A minibinder on the surface of a Chloroflexota thioredoxin domain

The binder covered a patch of a thioredoxin domain-containing protein from Chloroflexota. An exposed tryptophan and a nearby valine formed a hydrophobic center, with a loop offering backbone hydrogen bonds on one side and a polar stretch bearing an arginine on the other. The 65-residue binder met this surface with strands, a loop and a helix.

Target sequence: MIPDFTLPLFSGYEYAGQSEVKLSELRGKVVVLNFWASWCKPCEQEAAELQQAWEFYEPTGQVIFLGVDYVDTEPEARIYLQKFHITFANGPDMGTRISQLFRIQGVPETYFIDKTGVLRYVQVGPFTSVGQIQAQIDALLSE

Starting binder sequence: EIIYEIIVKGKTYLIKHKFDDSDDPYYQAMRVFRNGEEPDSDEQDEVFREFFKRKKKGEIKELPN

Predicted starting complex, target first:
Amino acid sequence: MIPDFTLPLFSGYEYAGQSEVKLSELRGKVVVLNFWASWCKPCEQEAAELQQAWEFYEPTGQVIFLGVDYVDTEPEARIYLQKFHITFANGPDMGTRISQLFRIQGVPETYFIDKTGVLRYVQVGPFTSVGQIQAQIDALLSE
Amino acid sequence: EIIYEIIVKGKTYLIKHKFDDSDDPYYQAMRVFRNGEEPDSDEQDEVFREFFKRKKKGEIKELPN
């Protein structure tokens, strides 16, 4: 059972025009939930791959990527997001509330949540290819 | 890991920044403690905001290992 939360979103990184998103409201879509920080070097290793996967699945309407900015500041987070040309929804983990709910060990960590809100896979550490990300999403979409 | 000490509103906090210390890219973590326990979310927000502010100015005390 995964915890529910509401994530405030950075301006320019909204979901469906909304300045916040509640995880439980995303039923019906596969959710790729990525914890990262601007100071996190291994996060940089996967950022382009996450964006490439987002671009591949975004037109399907079946997948949402959601970035949670862990222990960071908004100016530095924006520099990171712009550097890697990230276009999926992103917002700050205020007071580490979300990271504590998920009991993350650090960043990056990526949680794959199916259309019914069930956590199916957790990647600890960076992905090294778009194919690794696609394999997890495709498995959830084929069910 | 690197341990920082910061005093915010008269209270002393330790911020522990853990690094990936292997050849594999794993993770980094940053956690704040007061008296060995993590403060509540509002307190963490305040302390981390002050930490990054002072770090940008080069005004952070790093404790020896």
């Amino acid at each position: 059972m995964i915890p529910d939360f509401t994530l405030p979103l950075f301006s320019g990184y909204e979901y469906a025009g909304q300045s916040e998103v509640k995880l439980s409201e995303l039923r019906g879509k596969v959710v790729v939930l990525n914890f990262w920080a601007s100071w996190c070097k291994p996060c940089e290793q996967e950022a382009a791959e996450l964006q490439q996967a987002w671009e591949f699945y975004e037109p399907t309407g079946q997948v949402i990527f959601l970035g949670v900015d862990y222990v960071d500041t908004e100016p530095e987070a924006r520099i990171y997001l712009q550097k890697f040309h990230i276009t999926f929804a992103n917002g700050p983990d205020m007071g580490t509330r979300i990271s504590q709910l998920f009991r993350i060990q650090g960043v990056p960590e990526t949680y794959f949540i199916d259309k019914t809100g069930v956590l199916r896979y957790v990647q600890v550490g960076p992905f090294t290819s778009v194919g690794q990300i696609q394999a997890q999403i495709d498995a959830l979409l084929s069910e | 890991e690197i341990i920082y000490e910061i005093i915010v509103k008269g209270k002393t906090y330790l911020i522990k920044h853990k690094f990936d210390d292997s050849d594999d890219p794993y993770y980094q973590a940053m956690r704040v403690f007061r008296n060995g326990e993590e403060p509540d979310s509002d307190e963490q927000d305040e302390v981390f905001r002050e930490f990054f502010k002072r770090k940008k100015k080069g005004e952070i005390k790093e404790l020896p290992n």

Structures and outcomes alike were computed, with binding judged from predicted complexes and never measured. Each round made one edit to the incumbent, the best design up to that point, and was compared with it.

Round 1 put isoleucine in place of Gln28, a binder strand residue that lay against the target's Trp39 and Pro42 and made a backbone-to-backbone hydrogen bond with Val107. The edit was predicted to destabilize the complex severely and was dropped. No reliable binding arrangement emerged. A branched, nonpolar side chain may fit poorly where a slender, polar one had been.

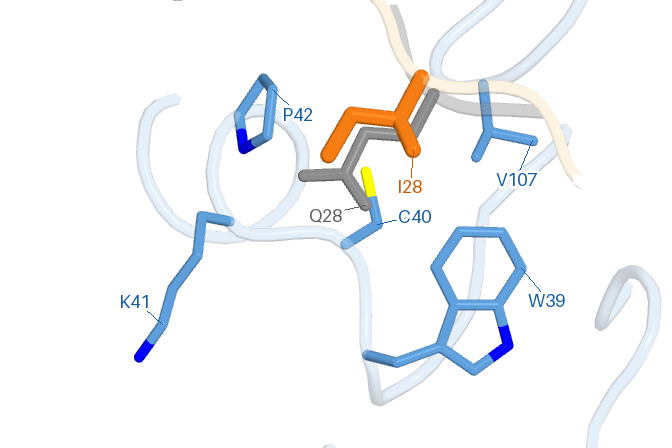
Isoleucine (orange) in place of binder Gln28 (gray), with target Trp39, Pro42 and Val107 (blue). Throughout, dashed lines are the polar contacts of just the one model drawn; some don't hold up in repeat predictions, and the text doesn't count them.

Round 2 tried asparagine in place of Asp45, which rested on target Gly95 from the binder's helix. Predicted stability was essentially unchanged, so the incumbent stayed. Asn45 only grazed target Met94 and Gly95, and binder Tyr27 lost contact with target Gly106. At this side-chain length, the charge apparently mattered little.

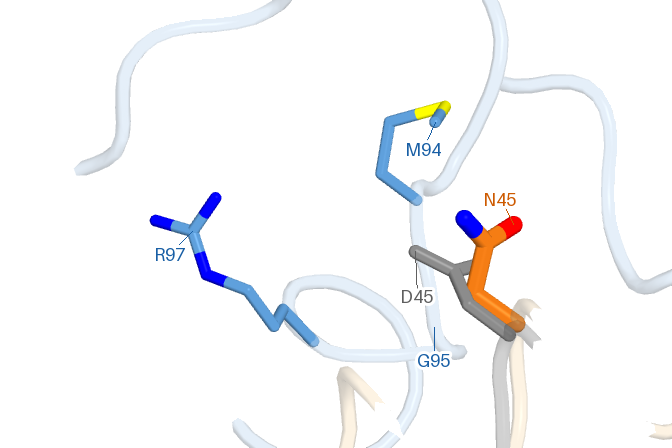
Asparagine in place of binder Asp45, with target Met94, Gly95 and Arg97.

In round 3, aspartate went in place of Tyr27, a binder loop residue lying along target Gln105, Gly106 and Val107. This was predicted to destabilize the complex and was not kept. The binder's placement became uncertain, perhaps because a small, charged group could not cover the target loop as the ring had.

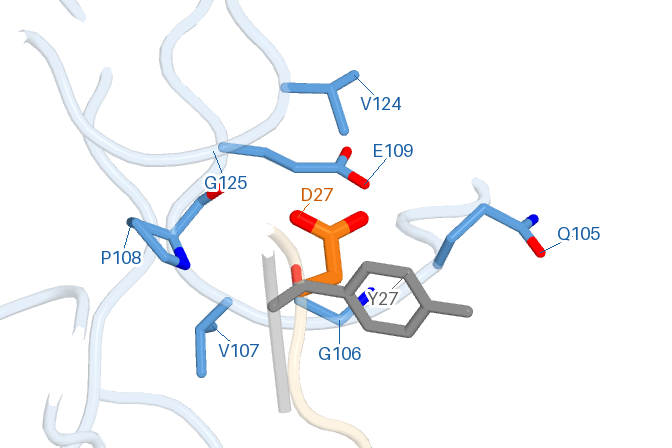
Aspartate in place of binder Tyr27, with target Gln105, Gly106 and Val107.

Round 4 introduced aspartate in place of Ser41, a binder helix residue that hydrogen-bonded to the backbone of target Gly95 and leaned on Gly95 and Arg97. The prediction was a destabilized complex, and serine stayed. No trustworthy pose was found. Serine can donate a hydrogen bond to a backbone carbonyl and charged aspartate cannot, which may have outweighed any attraction to Arg97.

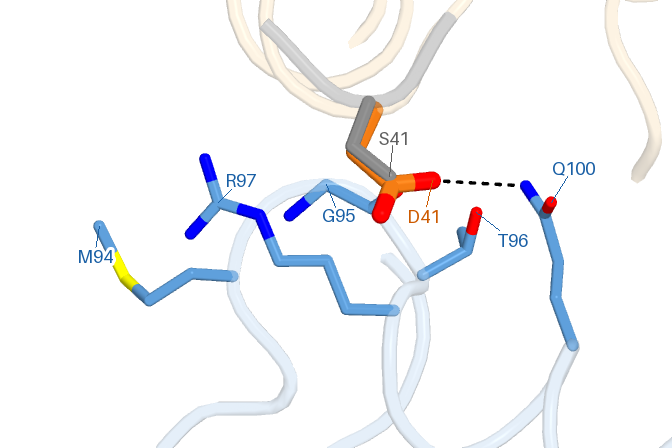
Aspartate in place of binder Ser41, with target Gly95, Thr96 and Arg97.

Round 5 placed arginine in place of Tyr26, which only brushed target Pro108, Gly125 and Pro126 from the binder's loop. The edit was predicted to stabilize the complex, and this design became the incumbent. Arg26 hydrogen-bonded to the backbone of target Val124. A flexible, positive side chain seemed to suit this edge better than a loosely seated ring.

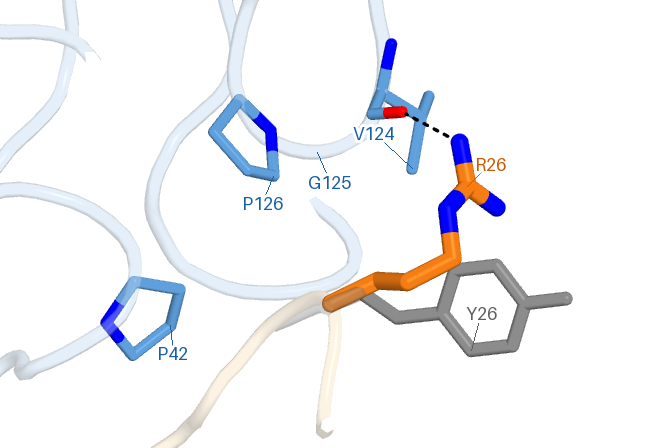
Arginine in place of binder Tyr26, with target Val124, Gly125 and Pro126.

Round 6 tested glutamine in place of Met30, a binder strand residue that nestled against target Trp39 and Val71 while its backbone hydrogen-bonded to Tyr70. A large destabilization was predicted, and the edit was discarded. The model could not settle on a pose. Glutamine is about as long as methionine, so the likely cost was burying a polar amide against hydrophobic neighbors.

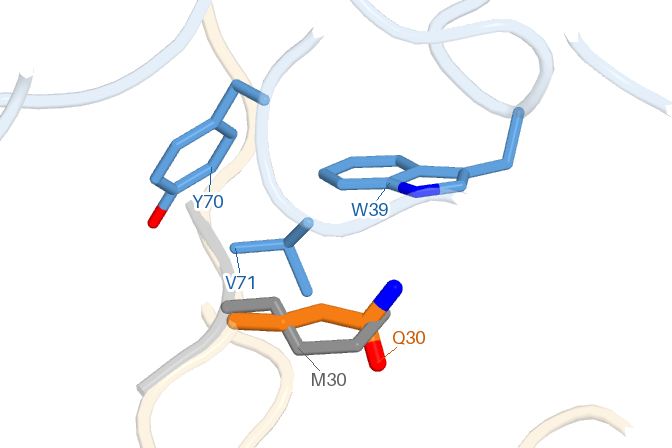
Glutamine in place of binder Met30, with target Trp39, Tyr70 and Val71.

For round 7, serine stood in place of Asp42, the binder helix residue that formed a salt bridge with target Arg97. The complex was predicted to be about as stable as before, and aspartate was retained. Ser42 made no consistent contact with the target. The bridge probably contributed little, as is common when water competes for exposed charges.

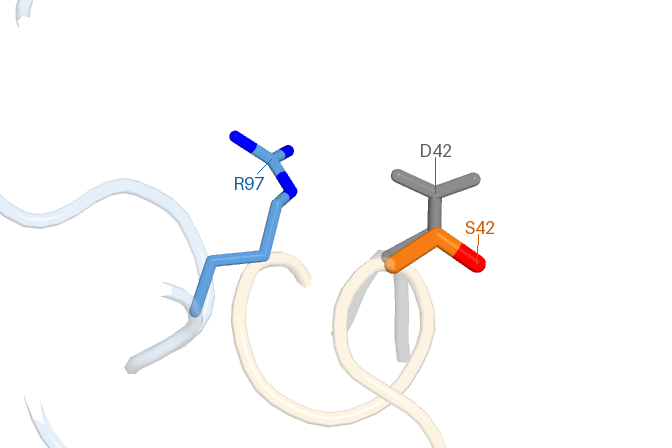
Serine in place of binder Asp42, with target Arg97.

Round 8 put tyrosine in place of Phe52, whose ring reached from the binder's helix to target Trp39, Val71, Asp72 and Thr73. This was predicted to destabilize the complex greatly and was set aside. No dependable arrangement was obtained. Tyrosine adds only a hydroxyl, which suggests the site had no room or no partner for one.

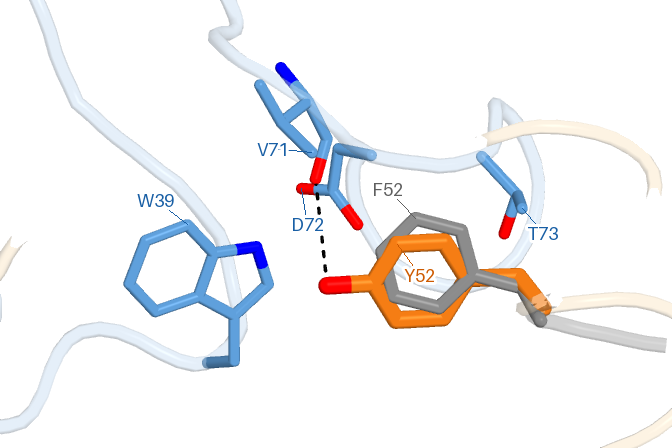
Tyrosine in place of binder Phe52, with target Trp39, Val71, Asp72 and Thr73.

Round 9 tried arginine in place of Gln44, a binder helix residue hydrogen-bonded to target Thr96. Predicted stability hardly moved, and the incumbent held. Arg44 bonded to target Thr96, Gln100 and the Gly95 backbone, while binder Ser41 gained a hydrogen bond to target Arg97. These additions did not explain the flat result, though repulsion from Arg97 might have offset them.

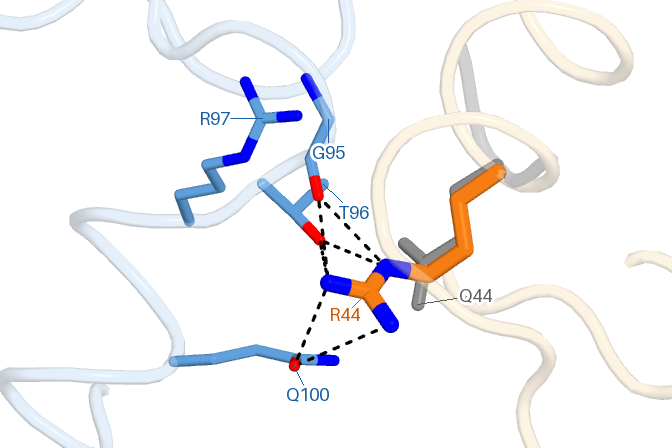
Arginine in place of binder Gln44, with target Gly95, Thr96, Arg97 and Gln100.

Round 10 used leucine in place of Phe52, the binder's ring against target Trp39, Val71, Asp72 and Thr73. The complex was predicted to be strongly destabilized, so phenylalanine remained. Leu52 still met Val71, Asp72 and Thr73 but no longer reached Trp39. Taken with the tyrosine result, this implied a need for both the reach of a ring and a nonpolar tip.

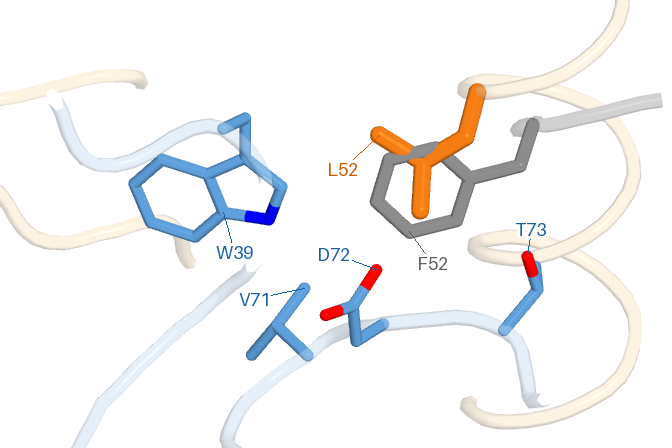
Leucine in place of binder Phe52, with target Trp39, Val71, Asp72 and Thr73.

In round 11, lysine went in place of Arg26, the binder's partner for the target Val124 backbone. No appreciable change in stability was predicted, and arginine stayed. Lys26 lacked that hydrogen bond and only skimmed target Pro42, Val107, Pro108, Gly125 and Pro126. The earlier gain may therefore have owed more to positive charge, or to removing tyrosine, than to the bond itself.

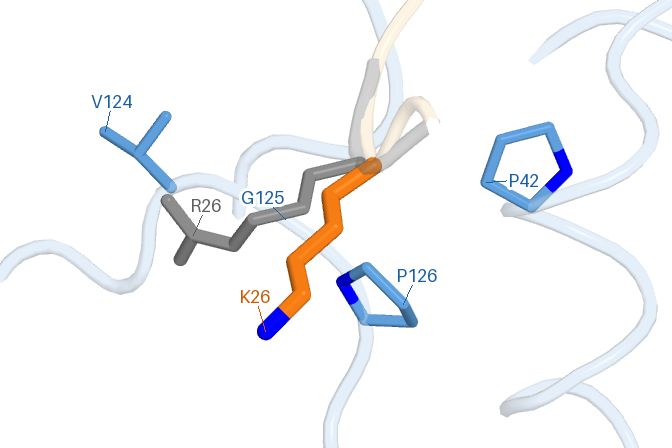
Lysine in place of binder Arg26, with target Pro42, Val124, Gly125 and Pro126.

Round 12 introduced glutamate in place of Gln28, the binder residue touching target Trp39 and Pro42 and pairing with the Val107 backbone. It was predicted to stabilize the complex and was carried forward. Glu28 kept those contacts and added a hydrogen bond to the backbone of target Lys41. That residue sits at the start of a helix, where free backbone NH groups tend to welcome a carboxylate, a plausible advantage over the similarly shaped glutamine.

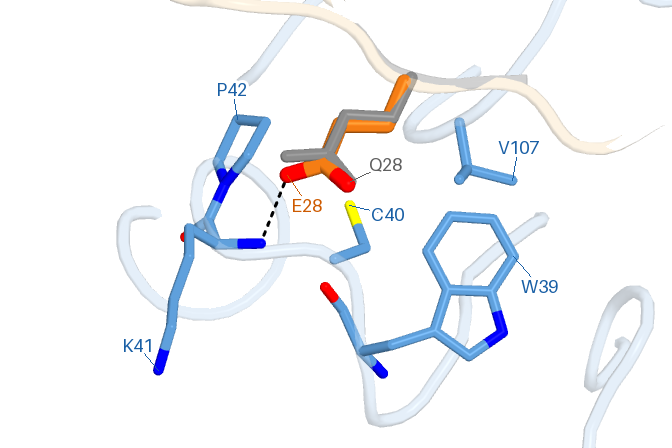
Glutamate in place of binder Gln28, with target Trp39, Lys41, Pro42 and Val107.

Round 13 tested isoleucine in place of Glu28, which joined the binder to target Trp39, Pro42 and the backbones of Lys41 and Val107. The predicted destabilization was large, and glutamate was kept. As in round 1, the pose was unreliable. Isoleucine's side chain cannot accept a hydrogen bond, as both glutamine and glutamate can.

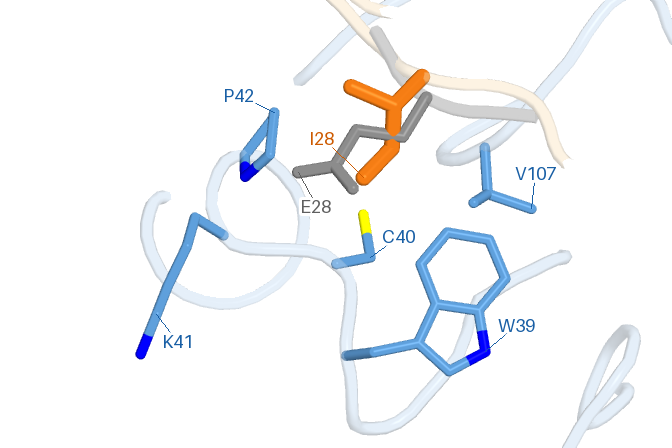
Isoleucine in place of binder Glu28, with target Trp39, Lys41, Pro42 and Val107.

Round 14 put arginine in place of Glu28, against the same target residues, Trp39, Lys41, Pro42 and Val107. The edit was predicted to destabilize the complex sharply and went no further. The binder could not be placed with any certainty. Polarity alone seemed insufficient, since a bulky, positive donor would be a poor match for the start of a helix.

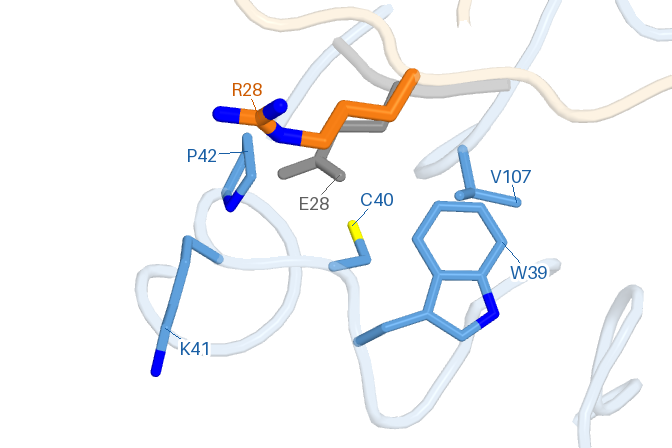
Arginine in place of binder Glu28, with target Trp39, Lys41, Pro42 and Val107.

Round 15 tried asparagine in place of Ser41, the binder residue bonded to the target Gly95 backbone and resting on Gly95 and Arg97. A stabilized complex was predicted, making this the new incumbent. Asn41 preserved the Gly95 bond and the Arg97 contact and added a hydrogen bond to target Gln100. Its amide probably succeeded by reaching farther than serine while keeping the donor that aspartate lacked.

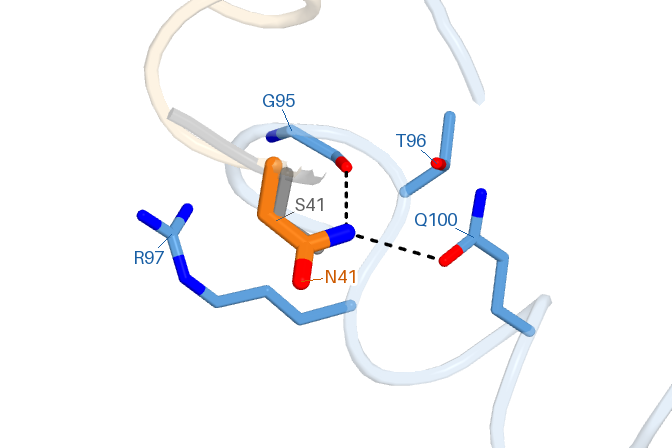
Asparagine in place of binder Ser41, with target Gly95, Arg97 and Gln100.

Round 16 used glutamate in place of Asp45, the binder helix residue lying on target Gly95. This edit was predicted to stabilize the complex and was adopted. Glu45 lay against target Met94 and Gly95 and formed a salt bridge with Arg97. Elsewhere, binder Asn41 gained a hydrogen bond to target Thr96, and binder Phe48 and Arg49 settled against target Met94, although the backbone of binder Pro25 lost its bond to target Gln45. Since asparagine had changed little here, the extra length likely let the charge reach Arg97.

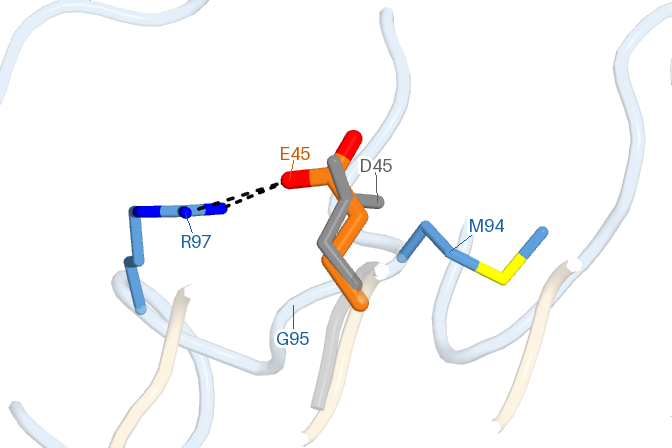
Glutamate in place of binder Asp45, with target Met94, Gly95 and Arg97.

That design was the best overall, carrying Arg26, Glu28, Asn41 and Glu45. Its complex was confidently modelled and predicted to be far more stable than the starting one, though Arg26 was no longer among its clear target contacts.

Final binder sequence: EIIYEIIVKGKTYLIKHKFDDSDDPRYEAMRVFRNGEEPDNDEQEEVFREFFKRKKKGEIKELPN

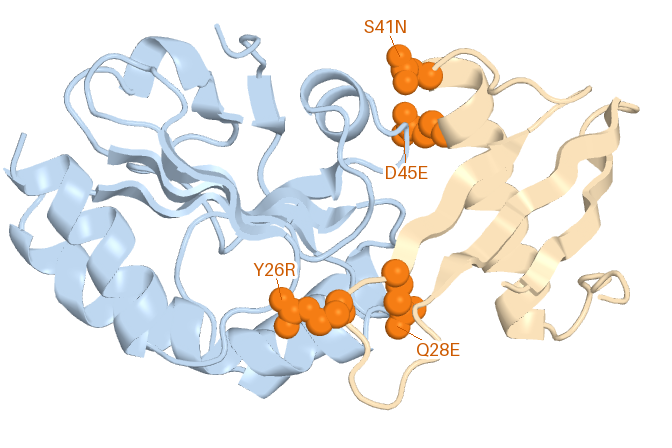
The whole final complex, with the target pale blue, the binder pale orange and the side chains that differ from the start as orange spheres.

The predictions favored nonpolar cover for target Trp39 and Val71, supplied by binder Met30 and Phe52, with His17 and Phe48 contributing untested contacts. They disfavored a polar amide at binder position 30 and either a hydroxyl or a smaller side chain at 52. At binder position 28 they favored a slender hydrogen-bond acceptor, best of all glutamate, facing the target Lys41 backbone while the main chain paired with Val107. Isoleucine and arginine were choices to avoid there.

Around that center, the predictions preferred tyrosine to aspartate at binder position 27, and arginine or lysine at 26. Along the target stretch from Met94 to Gln100, they favored a neutral donor such as asparagine at binder position 41, where aspartate was best avoided, and an acid long enough to reach target Arg97 from 45. Binder positions 42 and 44 tolerated the edits tried, so a polar contact gained or lost did not by itself signal a change in predicted stability.